# Mutations in an antibody Fv designed against a RelE/ParE family toxin

The binder covers one helix, the loop that follows it and part of a nearby strand on a type II toxin-antitoxin system RelE/ParE family toxin from Gemmataceae. This surface combines an aromatic patch with several basic side chains. All structures and binding effects described here are computed, not measured.

Target sequence: MSYAVVWAPTAERQLAAVWTAAADRAAVTAASAWLDKRLASDPLRFGRPIDSSVHRSGSFDGLGVEFEVIEDDKRVIVHGVFTVP

Starting Fv: VH: QVQLQESGAEVMKPGASVKISCKATGYTFTDYFMEWMKQRPGGGLEYIGEIDPESGLSYYNEKFKGKATFTADTSSNTAYMQLSSLTSEDSAVYYCARTDGDDDYWGQGTTLTVSS VL: DIELTQSPATLSVTPGDSVSLSCRASQSVFNSLHWYQQKSHEPPRLLIKYASKRESGIPSRFSGSGSGTDFTLSINSVETEDFGMYFCGQMLEWPATFGGGTKLEIK

The predicted pose of the binder on its target:
Amino acid sequence: MSYAVVWAPTAERQLAAVWTAAADRAAVTAASAWLDKRLASDPLRFGRPIDSSVHRSGSFDGLGVEFEVIEDDKRVIVHGVFTVP
Amino acid sequence: QVQLQESGAEVMKPGASVKISCKATGYTFTDYFMEWMKQRPGGGLEYIGEIDPESGLSYYNEKFKGKATFTADTSSNTAYMQLSSLTSEDSAVYYCARTDGDDDYWGQGTTLTVSS
Amino acid sequence: DIELTQSPATLSVTPGDSVSLSCRASQSVFNSLHWYQQKSHEPPRLLIKYASKRESGIPSRFSGSGSGTDFTLSINSVETEDFGMYFCGQMLEWPATFGGGTKLEIK
């Protein structure tokens, strides 16, 4: 069963800023698409726990996300976006 | 029920290319990545990469960039992997797979033999 | 990439013996370590997820333990159907990686 992935307004602004500043914008788009689909299909296998098994951080291709898994609602909330060297 | 059916075994010459298919049934094809694995005789599994059938975007393990190319046909629910410039190092069993947090689903494997 | 090192490469045992298979990760994977069984001419089958959680339909003689970098798969009283290859795998970080495997064979 897939999860509904919601990017919070702060995370959307952060993603836009990363995209705007990127040397390779297509790569940022592809990485964000990967993250969105991975979080929709298997969010608990991805990334590492921050302070609980459902508040997690992970990255793909230089793009990082902080997210929360709400199992009862089959929902993932992306709270933050950042770059990873 | 979920099924992944791969194409049949292949015997190829070095330098050739081969295209392996993986037909998916029993679930919404575009909802999940389709993943590809390599297993050499007596060896462990290597992750080649994956394709998102919805967007058509492919993501490759760095080790296999330039070797593997993925495509997907949403009208036939079939994923494909092409391996180029074959060498004896490409002789292996290749699996397609769809995984999630509950269960893994694997194709039956496609044996590729590359010999002169 | 996270390397997974399995030991021993081969275990030769008699049915009824109990065994432990080891998997060591090159960096912490927390509990995100999974165990697979592969019988001859078959694809891998997921046995244990998240270090210790048995998949549905897996007999209770299989158990997993460990966290961080050191993980163990235990088989209590091996049955003839258990012979084959066992792999550990991680999907915590891209790309997913697997151990080299432990072959469980009849003595």

Binder residues carry the prefix HC (heavy chain) or LC (light chain), and residues without a prefix belong to the target. Numbering is sequential along each chain. Each candidate is built from, and compared with, the best design so far, called the parent.

(1) HC D104E + LC L92Y + LC W94D is of interest because it improves predicted binding. In CDR-L3, LC Y92 gives up the leucine's contact with G47, lies against P49 and S53, and hydrogen-bonds through its backbone to R56. LC D94 trades the tryptophan's packing against W34 and F60 for hydrogen bonds to the G47 backbone. HC E104, in CDR-H3, keeps the salt bridge to R45. The pose shifts, bringing HC L57 against A30 and W34, so no single mutation can be credited. This candidate becomes the parent.

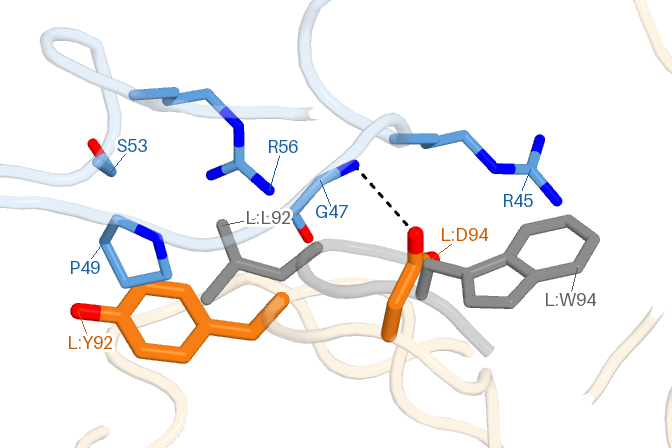
LC L92Y + LC W94D near G47, P49, S53 and R56, with the old binder overlaid on the new pose (old side chains gray, new ones orange, target residues blue). In every panel, a dashed line is a polar contact in that particular model; the text follows the consensus of the predictions, so the two can differ.

(2) HC F33L + HC D100H makes modelled binding weaker. In CDR-H1, HC F33 spans W34, K37, R38 and S41 along the helix, whereas leucine reaches only the first two. In CDR-H3, HC H100 bonds to S41 through its backbone instead of its side chain and adds contacts with R38 and D42. These additions may not repay the loss of a broad ring and a negative charge beside a basic surface.

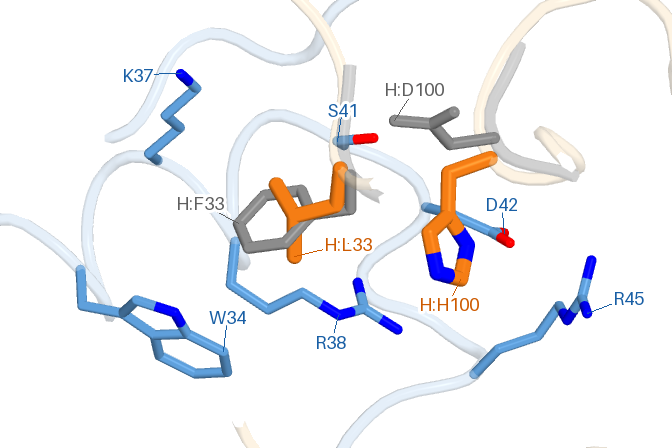
HC F33L + HC D100H with W34, K37, R38, S41 and D42.

(3) According to the prediction, HC S55H makes the binder much worse at holding the target. The CDR-H2 serine only grazes W34, and histidine finds no stable contact. Nearby HC L57 also loses its backbone hydrogen bond to W34, which suggests that the larger ring disturbs how the loop sits.

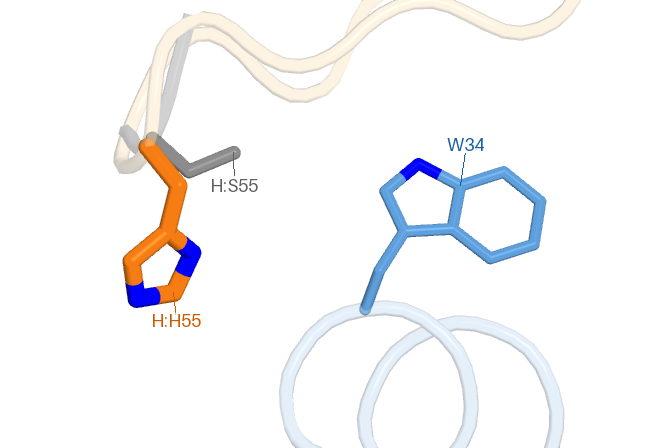
HC S55H beside W34.

(4) HC D52Q is flagged as probably binding far more loosely than the parent. The CDR-H2 aspartate rests against K37 and forms a salt bridge with it. The glutamine variant cannot be placed reliably on the target, so its contacts are unknown, but loss of the charge pair is a plausible cause.

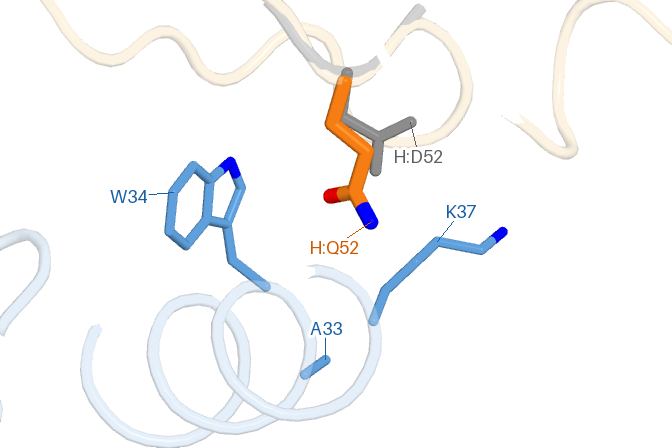
HC D52Q with A33, W34 and K37.

(5) HC L57I yields a binder expected to grip the target far less firmly than the parent. Isoleucine keeps this CDR-H2 position against W34 and F60 but loses the A30 contact and the backbone hydrogen bond to W34. Elsewhere, HC E50 gains packing against R38, and the bridge from HC E104 to R45 breaks. Because the two side chains are equal in size and similarly hydrophobic, shape appears to matter here.

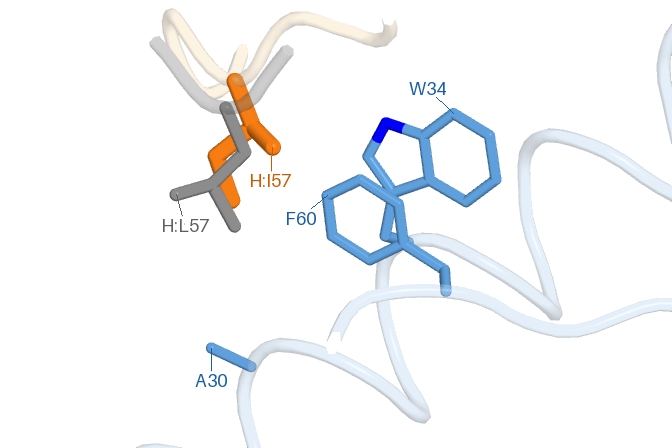
HC L57I with A30, W34 and F60.

(6) With HC E50N + LC E93R, binding drops in the model. The CDR-H2 glutamate pairs with R38, which asparagine scarcely reaches, although HC E35 picks up a bridge to that arginine. In CDR-L3, LC R93 still lies against R48 but now places one positive charge beside another. Both mutations plausibly worsen the charge match, and their shares cannot be separated.

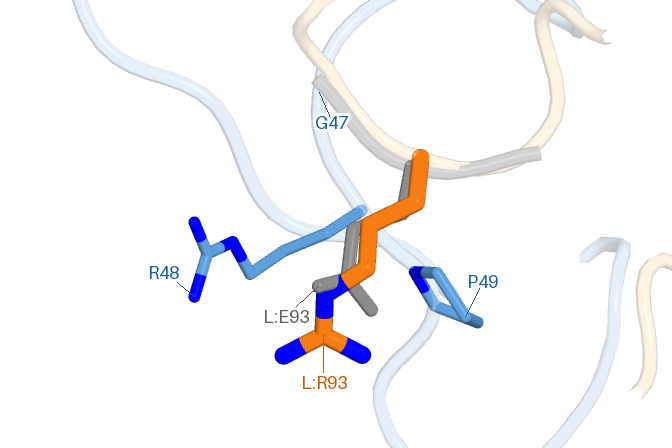
LC E93R with G47, R48 and P49.

(7) HC T99I merits attention because it improves computed binding. At the base of CDR-H3, threonine brushes R45, and isoleucine is in similarly light contact with S41, D42 and R45. Three polar interactions disappear: HC D100 with S41, HC E104 with R45, and the LC D94 side chain with G47. The contacts do not explain the gain. HC T99I is carried forward.

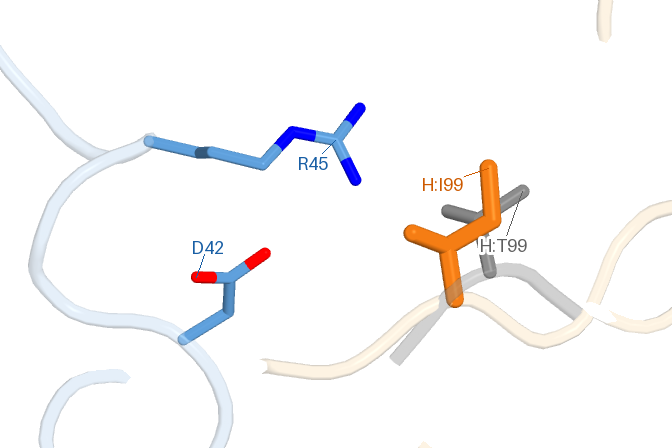
HC T99I with D42 and R45.

(8) HC L57V + HC G101Y + LC Y50V makes predicted binding much weaker. In CDR-H3, HC Y101 keeps the glycine's backbone bond to S41, adds packing against Y3, D42, L44 and K74, and hydrogen-bonds to E71. However, HC V57 loses the backbone bond to W34, LC V50 in CDR-L2 nearly lets go of L44, and the pose shifts. Valine branches close to the backbone, as isoleucine does, and may repeat the problem in candidate 5. The effect of the new tyrosine alone is unknown.

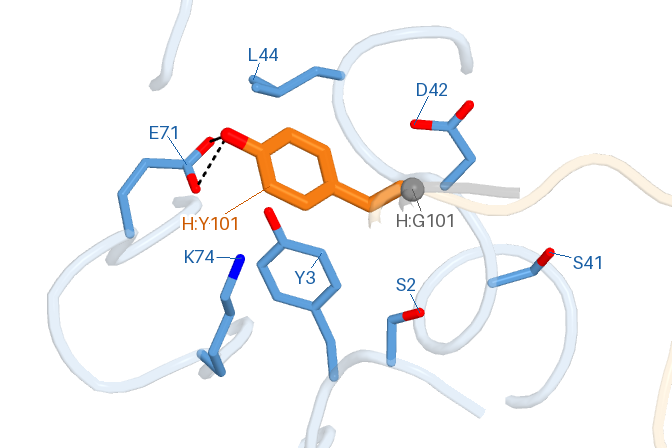
HC G101Y with Y3, S41, D42, L44, E71 and K74.

(9) The prediction is that HC G101A + LC F30S makes the binder better at holding the target. HC A101 preserves the backbone bond to S41 and adds contact with Y3 and D42. In CDR-L1, neither phenylalanine nor serine engages the target consistently. A methyl group filling a small gap is a reasonable explanation, although neither mutation is tested alone. Both enter the parent.

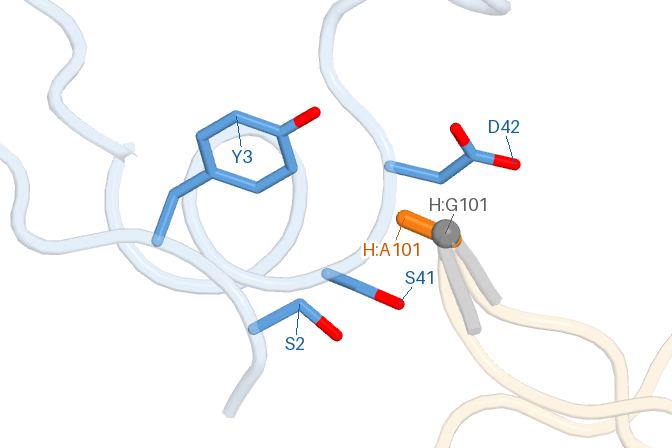
HC G101A with S2, Y3, S41 and D42.

(10) HC L57P + HC Y59F + LC D94N is flagged by the model as probably looser than the parent. In CDR-H2, HC P57 loses A30 and HC F59 loses F46, though both stay against W34 and F60. LC N94 gives up a negative charge while adding a hydrogen bond to the G47 backbone. Thinner packing around the aromatic patch may outweigh that bond.

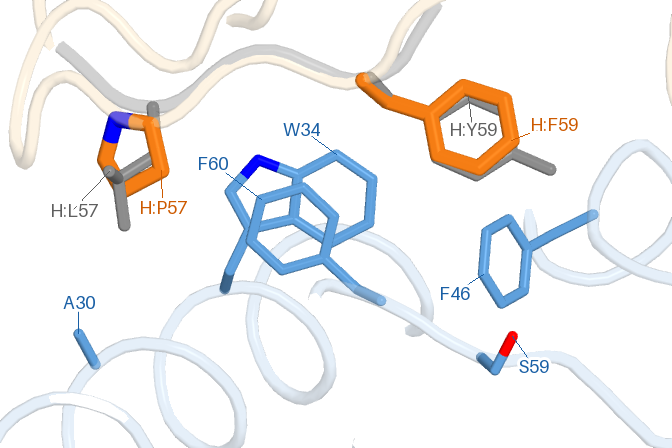
HC L57P + HC Y59F with A30, W34, F46 and F60.

(11) HC D52T yields a binder predicted to hold the target much less firmly than the parent. Threonine still lies against K37 and gains a hydrogen bond to W34, but the salt bridge is gone, as is the backbone bond from HC L57 to W34. Two neutral replacements of different size now fare badly, which points to the charge of HC D52 as the important feature.

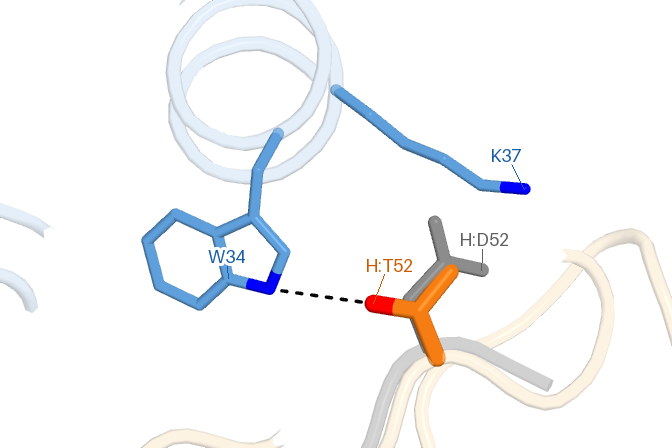
HC D52T with W34 and K37.

(12) With HC F33Y + LC M91R, modelled binding holds about steady. HC Y33 adds hydrogen bonds to the backbone of W34 and R38 but no longer covers S41. In CDR-L3, LC R91 keeps the methionine's contact with R45 while bringing a like charge close to it. Three other binder residues gain contact with R45, whereas HC L57 loses packing against W34 and HC A101 against Y3. Gains and losses may cancel, and the parent is retained.

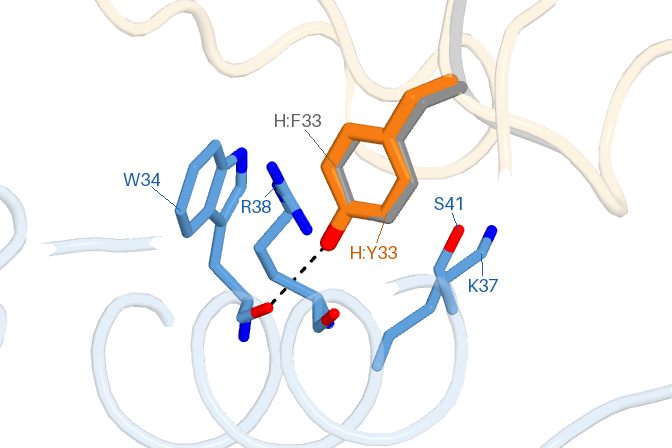
HC F33Y with W34, K37, R38 and S41.

(13) HC F33Y + HC S58Y + HC D100N is of interest because it sharply impairs predicted binding. HC Y33 makes the same exchange as in candidate 12. In CDR-H2, HC Y58 only skims F60, as the serine does, and HC N100 stays against S41. The contacts do not account for so large a drop, though the lost charge or the added bulk in CDR-H2 could contribute.

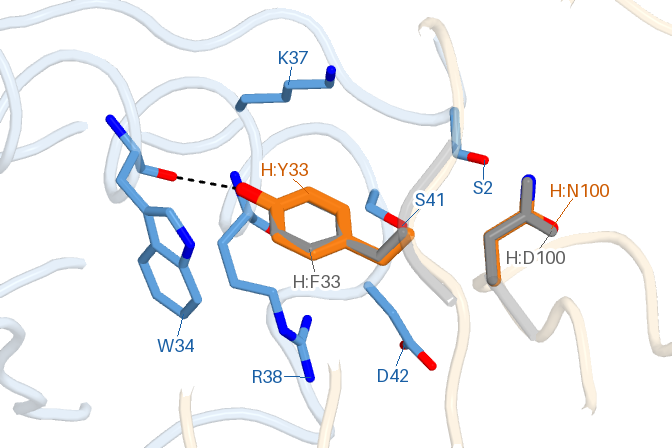
HC F33Y + HC D100N with W34, K37, R38, S41 and D42.

(14) HC T30E + HC F33Y + HC D100E makes computed binding weaker. In CDR-H1, HC E30 keeps the backbone bond to K37 without forming a salt bridge, and HC Y33 again bonds to the helix backbone. HC E100 replaces packing against S41 with a hydrogen bond, while its neighbor HC A101 loses both S41 and D42, and HC L57 loses A30. The longer acid may displace CDR-H3 despite conserving its charge.

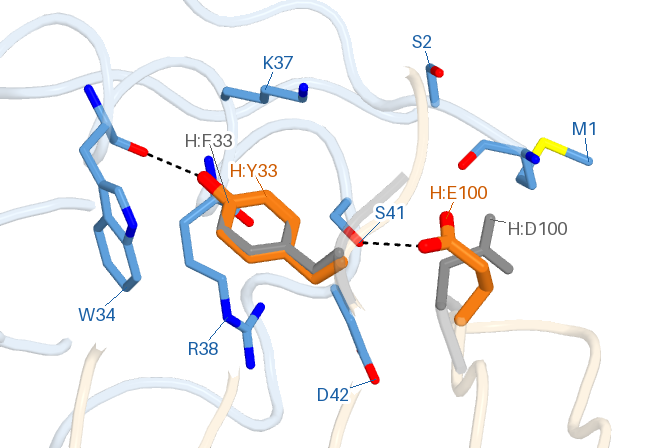
HC F33Y + HC D100E with W34, K37, R38, S41 and D42.

(15) According to the prediction, HC D31E + HC L57A + HC S58Y leaves the binder worse at holding the target. HC E31 in CDR-H1 remains at the fringe of M1 and K37, as HC Y58 does at F60. The clearest change is at HC A57, which keeps F60 but loses A30 and W34. Alanine is probably too short to span the patch that leucine covers.

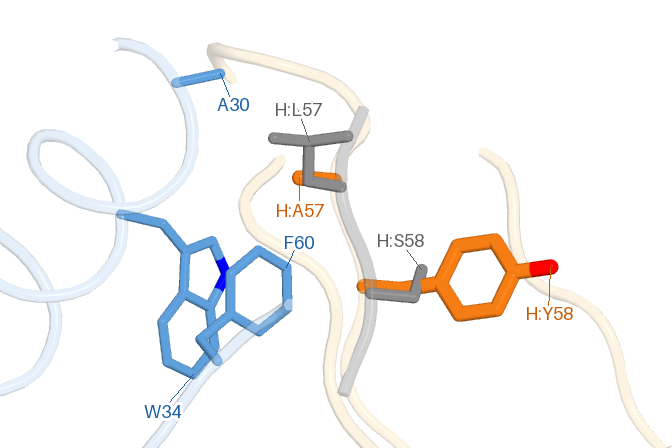
HC L57A + HC S58Y with A30, W34 and F60.

(16) HC D31A + LC D94E is flagged as probably indistinguishable from the parent in predicted binding. HC A31 is as peripheral to M1 and K37 as the aspartate. LC E94 retains both the packing against G47 and the bond between the two backbones, an interaction that should depend little on side-chain length. Neither mutation is kept.

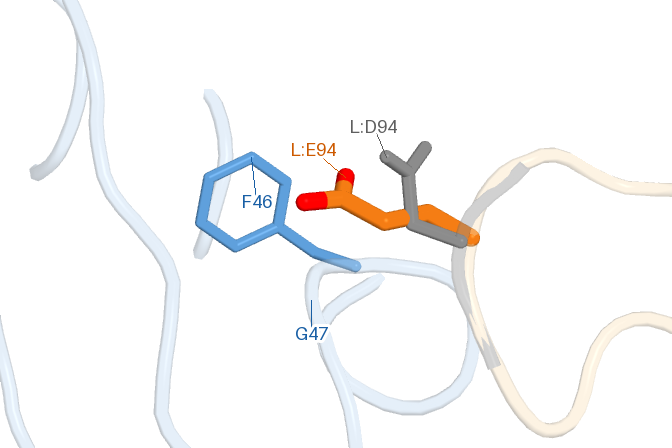
LC D94E with F46 and G47.

(17) With HC E50H + HC S58M + HC D102L, binding drops steeply in the model. In the parent, HC E50 pairs with R38, HC S58 grazes F60, and HC D102 in CDR-H3 hydrogen-bonds to S2. No dependable pose emerges for the candidate, so its contacts cannot be assigned. Removing two acids that face a basic target is a plausible cause.

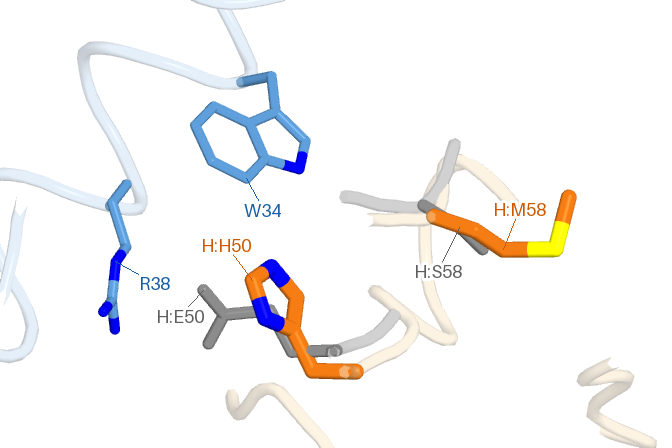
HC E50H + HC S58M with W34 and R38.

The best design overall is candidate 9, which carries HC T99I + HC G101A + HC D104E + LC F30S + LC L92Y + LC W94D. It is predicted to bind far better than the starting Fv, and its interface is modelled with confidence.

Final Fv: VH: QVQLQESGAEVMKPGASVKISCKATGYTFTDYFMEWMKQRPGGGLEYIGEIDPESGLSYYNEKFKGKATFTADTSSNTAYMQLSSLTSEDSAVYYCARIDADDEYWGQGTTLTVSS VL: DIELTQSPATLSVTPGDSVSLSCRASQSVSNSLHWYQQKSHEPPRLLIKYASKRESGIPSRFSGSGSGTDFTLSINSVETEDFGMYFCGQMYEDPATFGGGTKLEIK

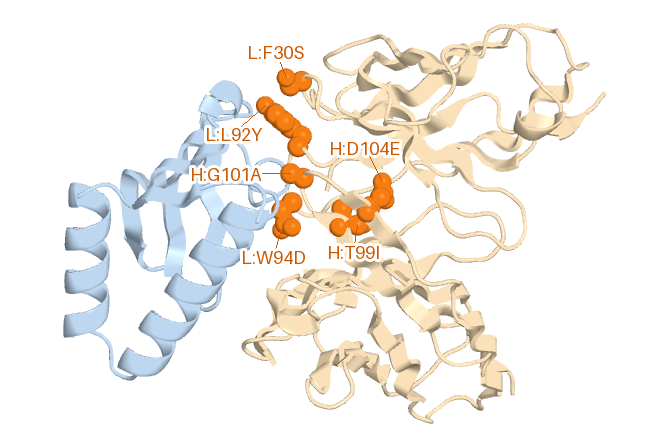
The final complex, with the target pale blue, the binder pale orange and the side chains that differ from the start as orange spheres.

The predictions favor a binder that meets this target's basic residues with acids: HC D52 and HC E54 at K37, HC E50 at R38, HC E35 at R45 and LC E93 at R48. The evidence is most direct for HC D52. Around W34 and F60, they favor closely fitted hydrophobic packing, with leucine at HC 57 and aromatic rings at HC 33 and HC 59. In CDR-H3, isoleucine is preferred to threonine at HC 99. Combined mutations also support aspartate at HC 100, a small alanine at HC 101, tyrosine at LC 92 against P49 and S53, and an acid at LC 94 whose backbone pairs with G47.

The predictions argue against neutralizing the acids that pair with K37 and R38, shortening or reshaping HC L57, and placing a bulky residue such as histidine at HC 55. Larger residues at HC 58 also merit caution, although they are never tested alone.